Engineer: The target is the Halobacterial output domain-containing protein from Haloferacales: MPDKPSDSLALSEEQKLVTFERHDDALFEDDLLSAFKQADQNLADQDGPMRKFIDFSAVSNLTWENPQLEVRTKVWGYPLRITSDYIIIYSAE

The starting antibody Fv, numbered sequentially along each chain, is: VH: EVQLQQSGAELVKPGASVKLSCTSSGFIFTRSRMQWVKQRPEEGLEWIGRISPARGNAKYDPKFQGKATITVDTSSNTAYLQLNSLTSEDTALYYCTRRDYYVNIGFQYWGQGTLVTVSA VL: DIQMTQSPASLSASVGETVTITCRASGNVGLNFSWFQQKQGKSPQLLVYSAKKLADGVPSRFSGSGSGTQYSLKINSLQPEDFGTYYCQHDDEPPYTFGGGTKLEIK

A model of the two together, with the target as the first chain:
Amino acid sequence: MPDKPSDSLALSEEQKLVTFERHDDALFEDDLLSAFKQADQNLADQDGPMRKFIDFSAVSNLTWENPQLEVRTKVWGYPLRITSDYIIIYSAE
Amino acid sequence: EVQLQQSGAELVKPGASVKLSCTSSGFIFTRSRMQWVKQRPEEGLEWIGRISPARGNAKYDPKFQGKATITVDTSSNTAYLQLNSLTSEDTALYYCTRRDYYVNIGFQYWGQGTLVTVSA
Amino acid sequence: DIQMTQSPASLSASVGETVTITCRASGNVGLNFSWFQQKQGKSPQLLVYSAKKLADGVPSRFSGSGSGTQYSLKINSLQPEDFGTYYCQHDDEPPYTFGGGTKLEIK
């Protein structure tokens, strides 16, 4: 288990691949897929579908009106930071 | 093919306001990002702001806060740039440009530019 | 806010030469980075998006590279139609600032 969540999940700005602006008329899953496509990742080589690693409905139902709300997690081994406006993908190493 | 048609050249006096338009042809305007770019004569490109037509929310370079207002009319697929309190420093060519959000291609569609000349 | 420092400001080269234009971001912009070409009297045209991907219709002699804060545009075998001014831009978080431009002149 990581010593601190932020240290293990969002290591540094130098690993940032993509900042993707979320769209209010799109499903979160569609935005997340688009963000990975912008990061030019080979989606066919990934270990299963995105829903294996993140509950889309749970993320969508959060109170995004709070500007301090941030979700940090991993999908396909890539650290993610999700805010009301952005999905930010970092390199997996 | 997406085409961006901008309104005609403007000759205006200092202190006045002007509203420029950019009408987008093509499909699904609300799934795009629109930005406005300023270019003074013989100078580089300067980002003014962008708007998401679906929400109508705009973001600006701090240098243009209070100077510029970006809006959209989704029924006519038109984005607008309003410039207030014009001075000679606002004399420039103003471009609109568009990016569709389901495609990870950058801002690939550019209008022809609208020349604004501020003259006493 | 992220500033884009582009170099050189101007460049003169002969047809057939290979040239490289660079752009440095003051903060990490990752793959949120594009190159544009502007010919005299014309609107800018997208050359490269996502740092490395060529826009439709752009000849393969153009290539983009870089990530993080350091980016380059390389033009192999320079052609007469390549003259003009080149700009970098990031689209990480607003403001989406441009570099100062590189004027490329063909001898």

Analyst: Every structure and every verdict on binding here is computed rather than measured.

Engineer: The first step is heavy-chain R50G+Y102A+N104M. In CDR-H2, R50 forms a salt bridge with target E21. In CDR-H3, Y102 grazes target A26, D30 and S34, while N104 hydrogen-bonds to the K37 backbone and rests against Q38. What happens?

Analyst: The ranking holds level, so the starting design remains the reference. G50 and M104 make no lasting contact, and A102 only brushes target H23. New bonds elsewhere, including light-chain E93 to target R81, may compensate.

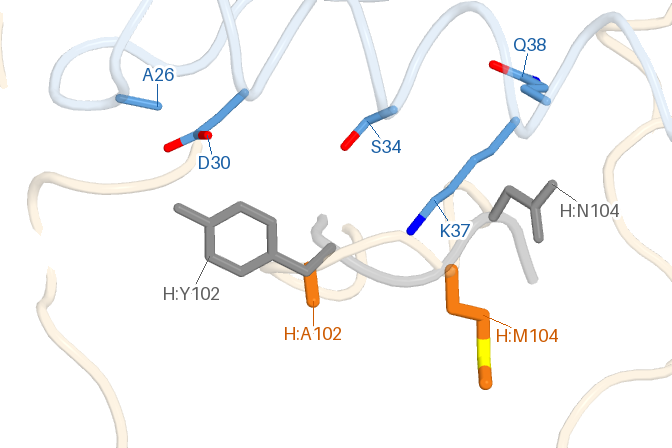
Heavy-chain Y102A+N104M near target S34, K37 and Q38, with old side chains gray, new ones orange and target residues blue. These views use one predicted model apiece and draw its polar contacts as dashes; only those that persist from model to model count as bonds in the text.

Engineer: What about heavy-chain A54N+R55N with light-chain L31G? A54 skims target D24 and D25, and R55 pairs with D24. L31, in CDR-L1, bonds backbone to backbone with target L17 and lies against V18 and A39.

Analyst: A large predicted loss, with no reliable docking. Glycine removes hydrophobic contact and may loosen the loop, but the three replacements cannot be judged separately.

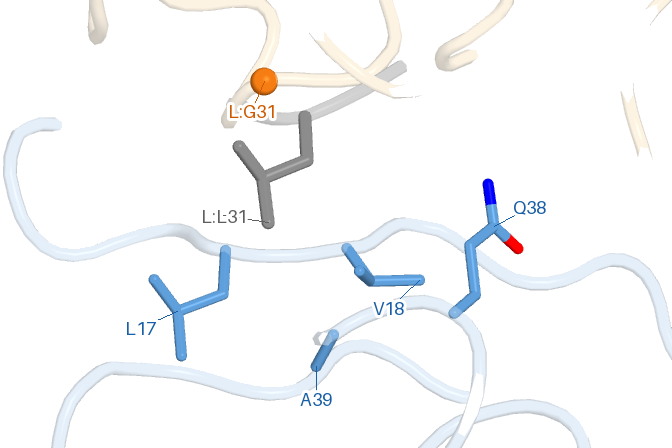
Light-chain L31G, laid onto the earlier pose, near target L17, V18 and A39.

Engineer: And light-chain N32Q alone? This CDR-L1 asparagine sits against target T19 and hydrogen-bonds to its backbone.

Analyst: It ranks far lower, and its placement becomes uncertain. Glutamine offers the same amide one carbon farther out, so this site probably demands a precise reach.

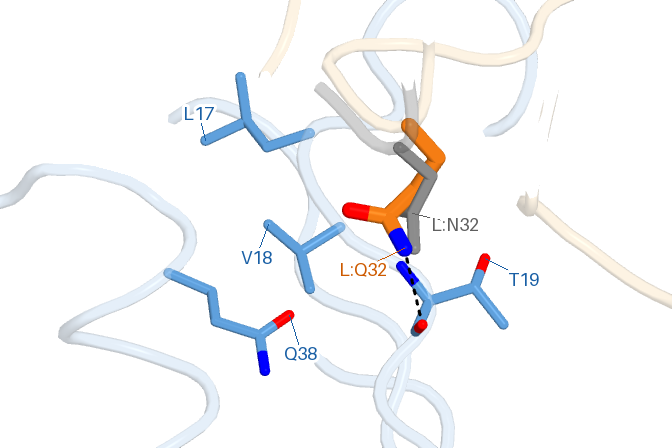
Light-chain N32Q beside target V18 and T19.

Engineer: Next is heavy-chain A58T+R99Q+Y101K. A58, in CDR-H2, has no stable target contact. In CDR-H3, R99 grazes target Q38, and Y101 leans on H23 and A26.

Analyst: The ranking hardly moves, and the reference stays. T58 and Q99 do not engage the target. K101 contacts target H23, bonds to it through the backbone and forms a salt bridge with D25, perhaps making up for the missing ring.

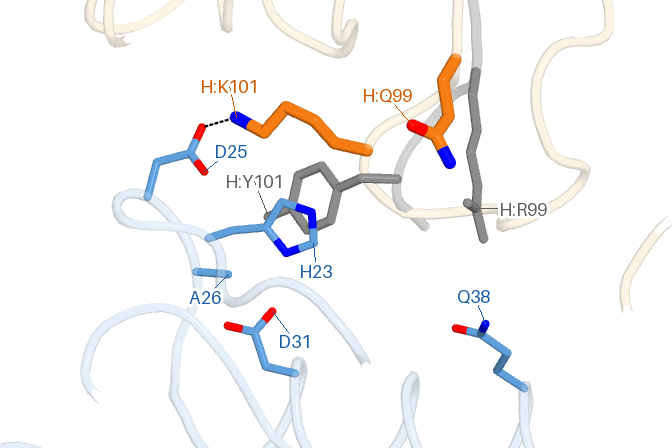
Heavy-chain Y101K+R99Q with target H23, D25, A26 and Q38.

Engineer: Suppose heavy-chain Y101E joins light-chain L31S+N32S, changing the residues against target H23 and the L17–T19 strand?

Analyst: The modelled interface deteriorates sharply, leaving no trustworthy pose. Glutamate could be repelled by target D25, and the serines may be too small to hold the strand. No single cause is isolated.

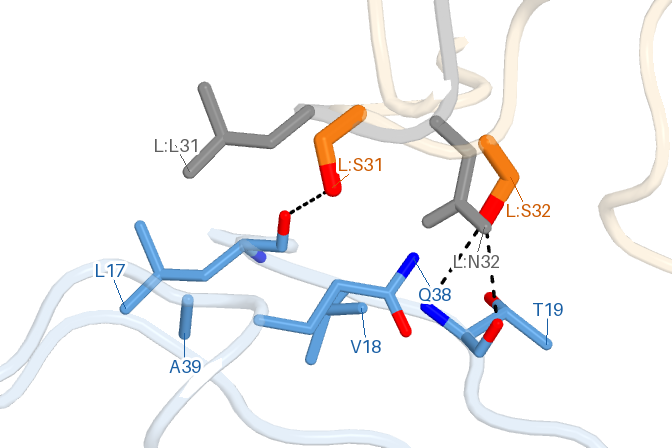
Light-chain L31S+N32S near target L17, V18 and T19.

Engineer: How does heavy-chain A54R with light-chain N28Q+P94A fare? A54 lies just beside target D24 and D25. N28, in CDR-L1, contacts target E13 and E14 and bonds to the E13 backbone. P94, in CDR-L3, brushes target Y86.

Analyst: It ranks higher and becomes the reference. R54 settles against target D24, Q28 still touches E13 and E14, and A94 makes a backbone hydrogen bond to Y86. Arginine plausibly suits that acidic loop, and removing proline frees a backbone NH, but the credit belongs to the set.

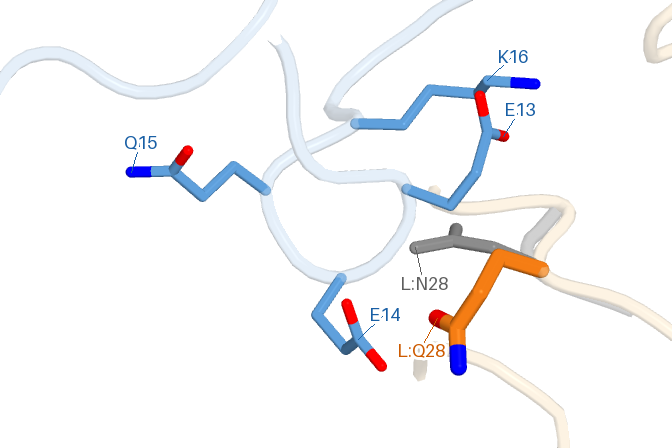
Light-chain N28Q beside target E13, E14 and K16.

Engineer: On that reference, what does heavy-chain Y101K do alone? The tyrosine now rests on target H23.

Analyst: The prediction is essentially unchanged, so tyrosine stays. Lysine only skims target H23, suggesting that the ring is not essential.

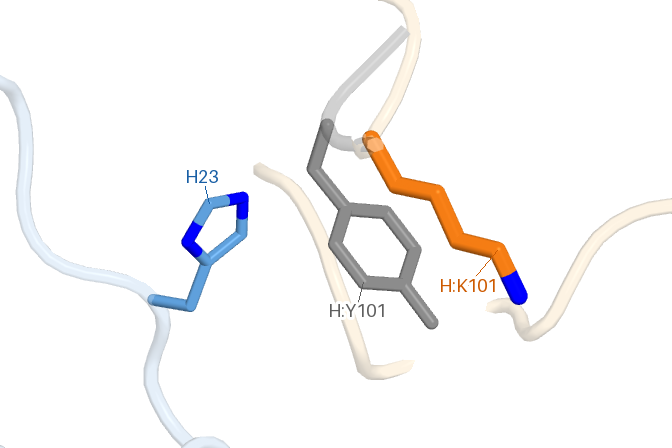
Heavy-chain Y101K beside target H23.

Engineer: Then consider heavy-chain R99K+Y101I+N104Y, all in CDR-H3. Here R99 pairs with target E21, Y101 touches H23, and N104 contacts F20 and hydrogen-bonds to Q38.

Analyst: This is expected to be a weaker binder. K99 loses the salt bridge, I101 keeps contact with target H23, and Y104 bonds to S34 and lies against Q38. Heavy-chain R33 also loses its bridges to target D24 and D85. Those losses may outweigh the new bonds, though no one replacement can be blamed.

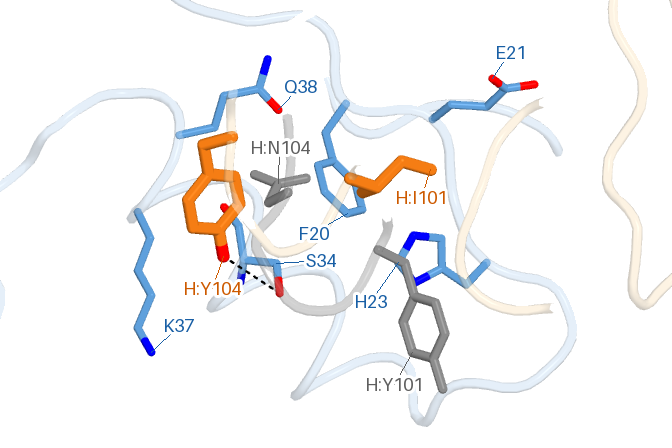
Heavy-chain N104Y+Y101I with target F20, H23, S34 and Q38.

Engineer: What follows from heavy-chain R55T? This CDR-H2 arginine forms salt bridges with target D24 and D85.

Analyst: A predicted gain, which we carry forward. T55 has no persistent contact, while heavy-chain V103 gains a backbone bond to target Q38. The contacts do not readily explain the gain, though threonine may ease crowding of positive charge beside heavy-chain R54.

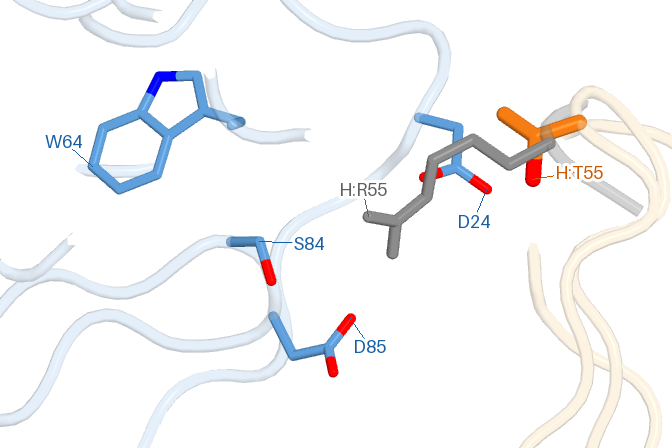
Heavy-chain R55T near target D24 and D85.

Engineer: And heavy-chain Y101W, replacing the ring against target H23 with a larger one?

Analyst: That ranks worse than the reference. Tryptophan makes only glancing contact with target H23, and the bond from heavy-chain V103 to target Q38 disappears. Its bulk may displace CDR-H3.

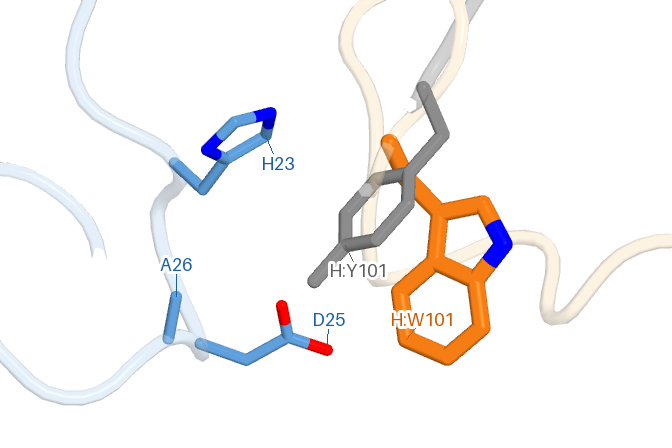
Heavy-chain Y101W near target H23, D25 and A26.

Engineer: Light-chain D91H changes a CDR-L3 residue that only grazes target T19. How does it do?

Analyst: The modelled interface deteriorates. Histidine grazes target T19 just as lightly, so direct contacts offer no explanation. The aspartate might help shape the loop.

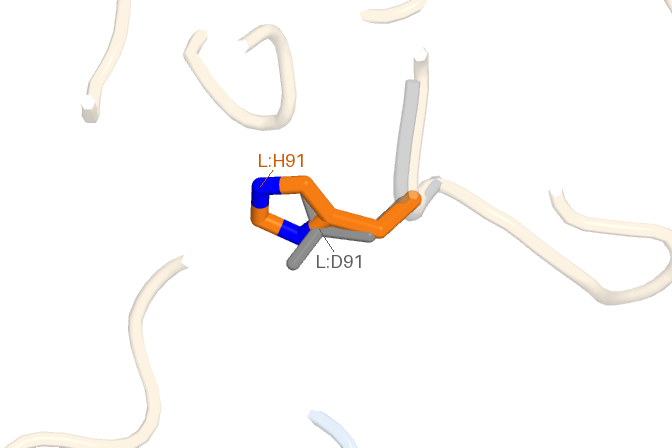
Light-chain D91H, with no target residue close enough to be drawn.

Engineer: What about heavy-chain R50Q? R50 now bridges to target E21 and D85 and hydrogen-bonds to Y86.

Analyst: It ranks about the same, and arginine stays. Glutamine keeps a hydrogen bond to target E21. Together with the earlier glycine variant, this suggests the charge here is dispensable.

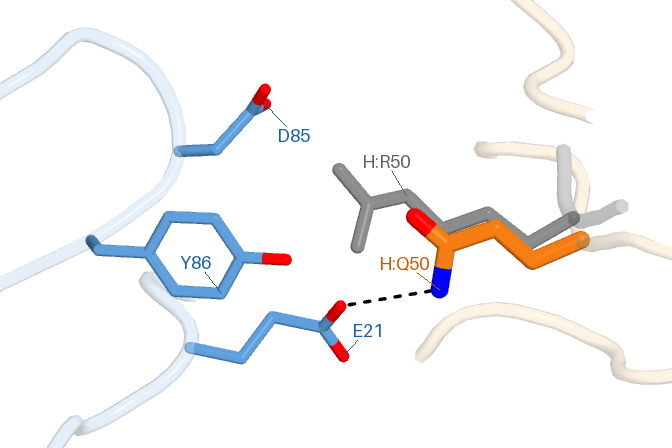
Heavy-chain R50Q with target E21, D85 and Y86.

Engineer: The next step is light-chain N32T, at the asparagine that bonds to the backbone of target T19.

Analyst: It brings a predicted loss. Threonine keeps that bond and still touches T19, but CDR-H3 loses contacts with target Q38 and H23. A shorter, branched side chain may alter how the antibody sits. As with glutamine, similar chemistry seems insufficient without asparagine's shape.

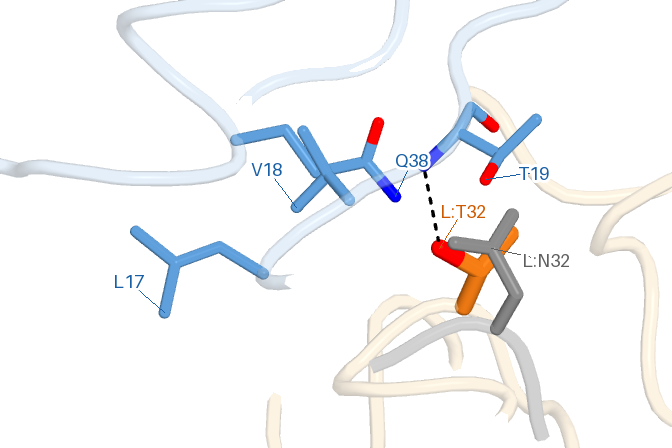
Light-chain N32T beside target V18 and T19.

Engineer: And light-chain Y96Q? This CDR-L3 tyrosine hydrogen-bonds to target E21 and Y86.

Analyst: The design ranks lower. Glutamine holds neither partner, probably because it lacks the reach and rigidity of tyrosine. The bond from heavy-chain V103 to target Q38 goes too.

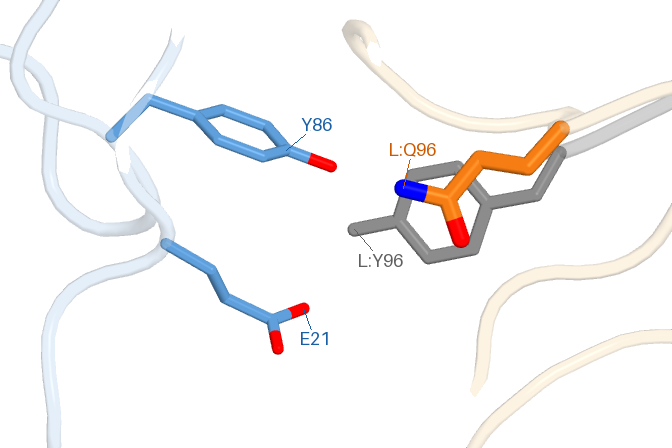
Light-chain Y96Q near target E21 and Y86.

Engineer: What does light-chain A94R do? The alanine has a backbone hydrogen bond to target Y86.

Analyst: The modelled interface improves, making this the reference. R94 keeps that bond, adds another to target Y86 and forms salt bridges with E21 and D85. The pose shifts: heavy-chain R33 and R50 let go of target D85, while R54 pairs with target D25 and T55 bonds to D24. Arginine probably suits this spot because it can reach both E21 and D85.

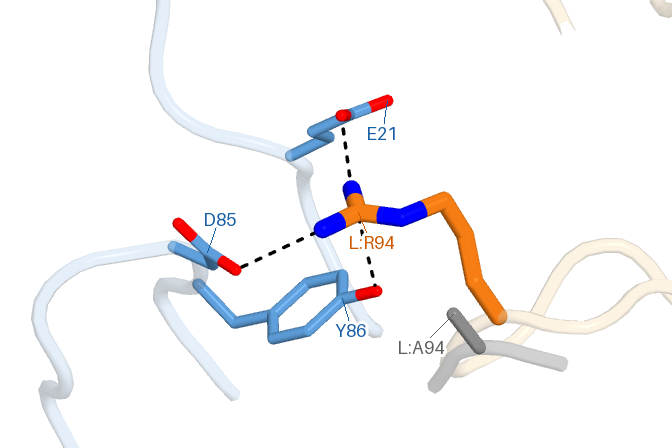
Light-chain A94R with target E21, D85 and Y86.

Engineer: Which design is best overall?

Analyst: This one, carrying heavy-chain A54R+R55T and light-chain N28Q+P94R. It ranks far higher than the start, and its interface is predicted with confidence.

Its sequence is: VH: EVQLQQSGAELVKPGASVKLSCTSSGFIFTRSRMQWVKQRPEEGLEWIGRISPRTGNAKYDPKFQGKATITVDTSSNTAYLQLNSLTSEDTALYYCTRRDYYVNIGFQYWGQGTLVTVSA VL: DIQMTQSPASLSASVGETVTITCRASGQVGLNFSWFQQKQGKSPQLLVYSAKKLADGVPSRFSGSGSGTQYSLKINSLQPEDFGTYYCQHDDERPYTFGGGTKLEIK

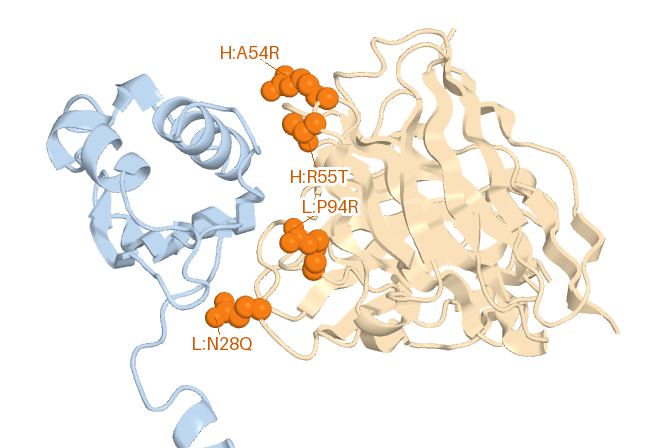
The whole final complex, with the target pale blue, the binder pale orange and side chains that differ from the start as orange spheres.

Engineer: So what does this target want from a binder?

Analyst: The predictions favor a close fit along the target's L17–T19 strand. Light-chain L31 supplies backbone pairing and hydrophobic contact, and N32 supplies a short amide. Nearby, light-chain Q28 bonds to the backbone of target E14 and K16, while acidic D92 and E93 meet target K16 and R81.

They also favor well-placed positive charge: light-chain R94 between target E21 and D85, heavy-chain R33 at E21, and heavy-chain R54 at D25. More charge is not always better, since threonine outranks arginine at heavy-chain 55 and glutamine matches it at 50.

At heavy-chain 101, beside target H23, the predictions accept tyrosine or lysine but disfavor tryptophan. In the light chain, they favor keeping D91 and Y96, avoiding glutamine or threonine at 32, and caution about shrinking L31, although that was only tried alongside other replacements.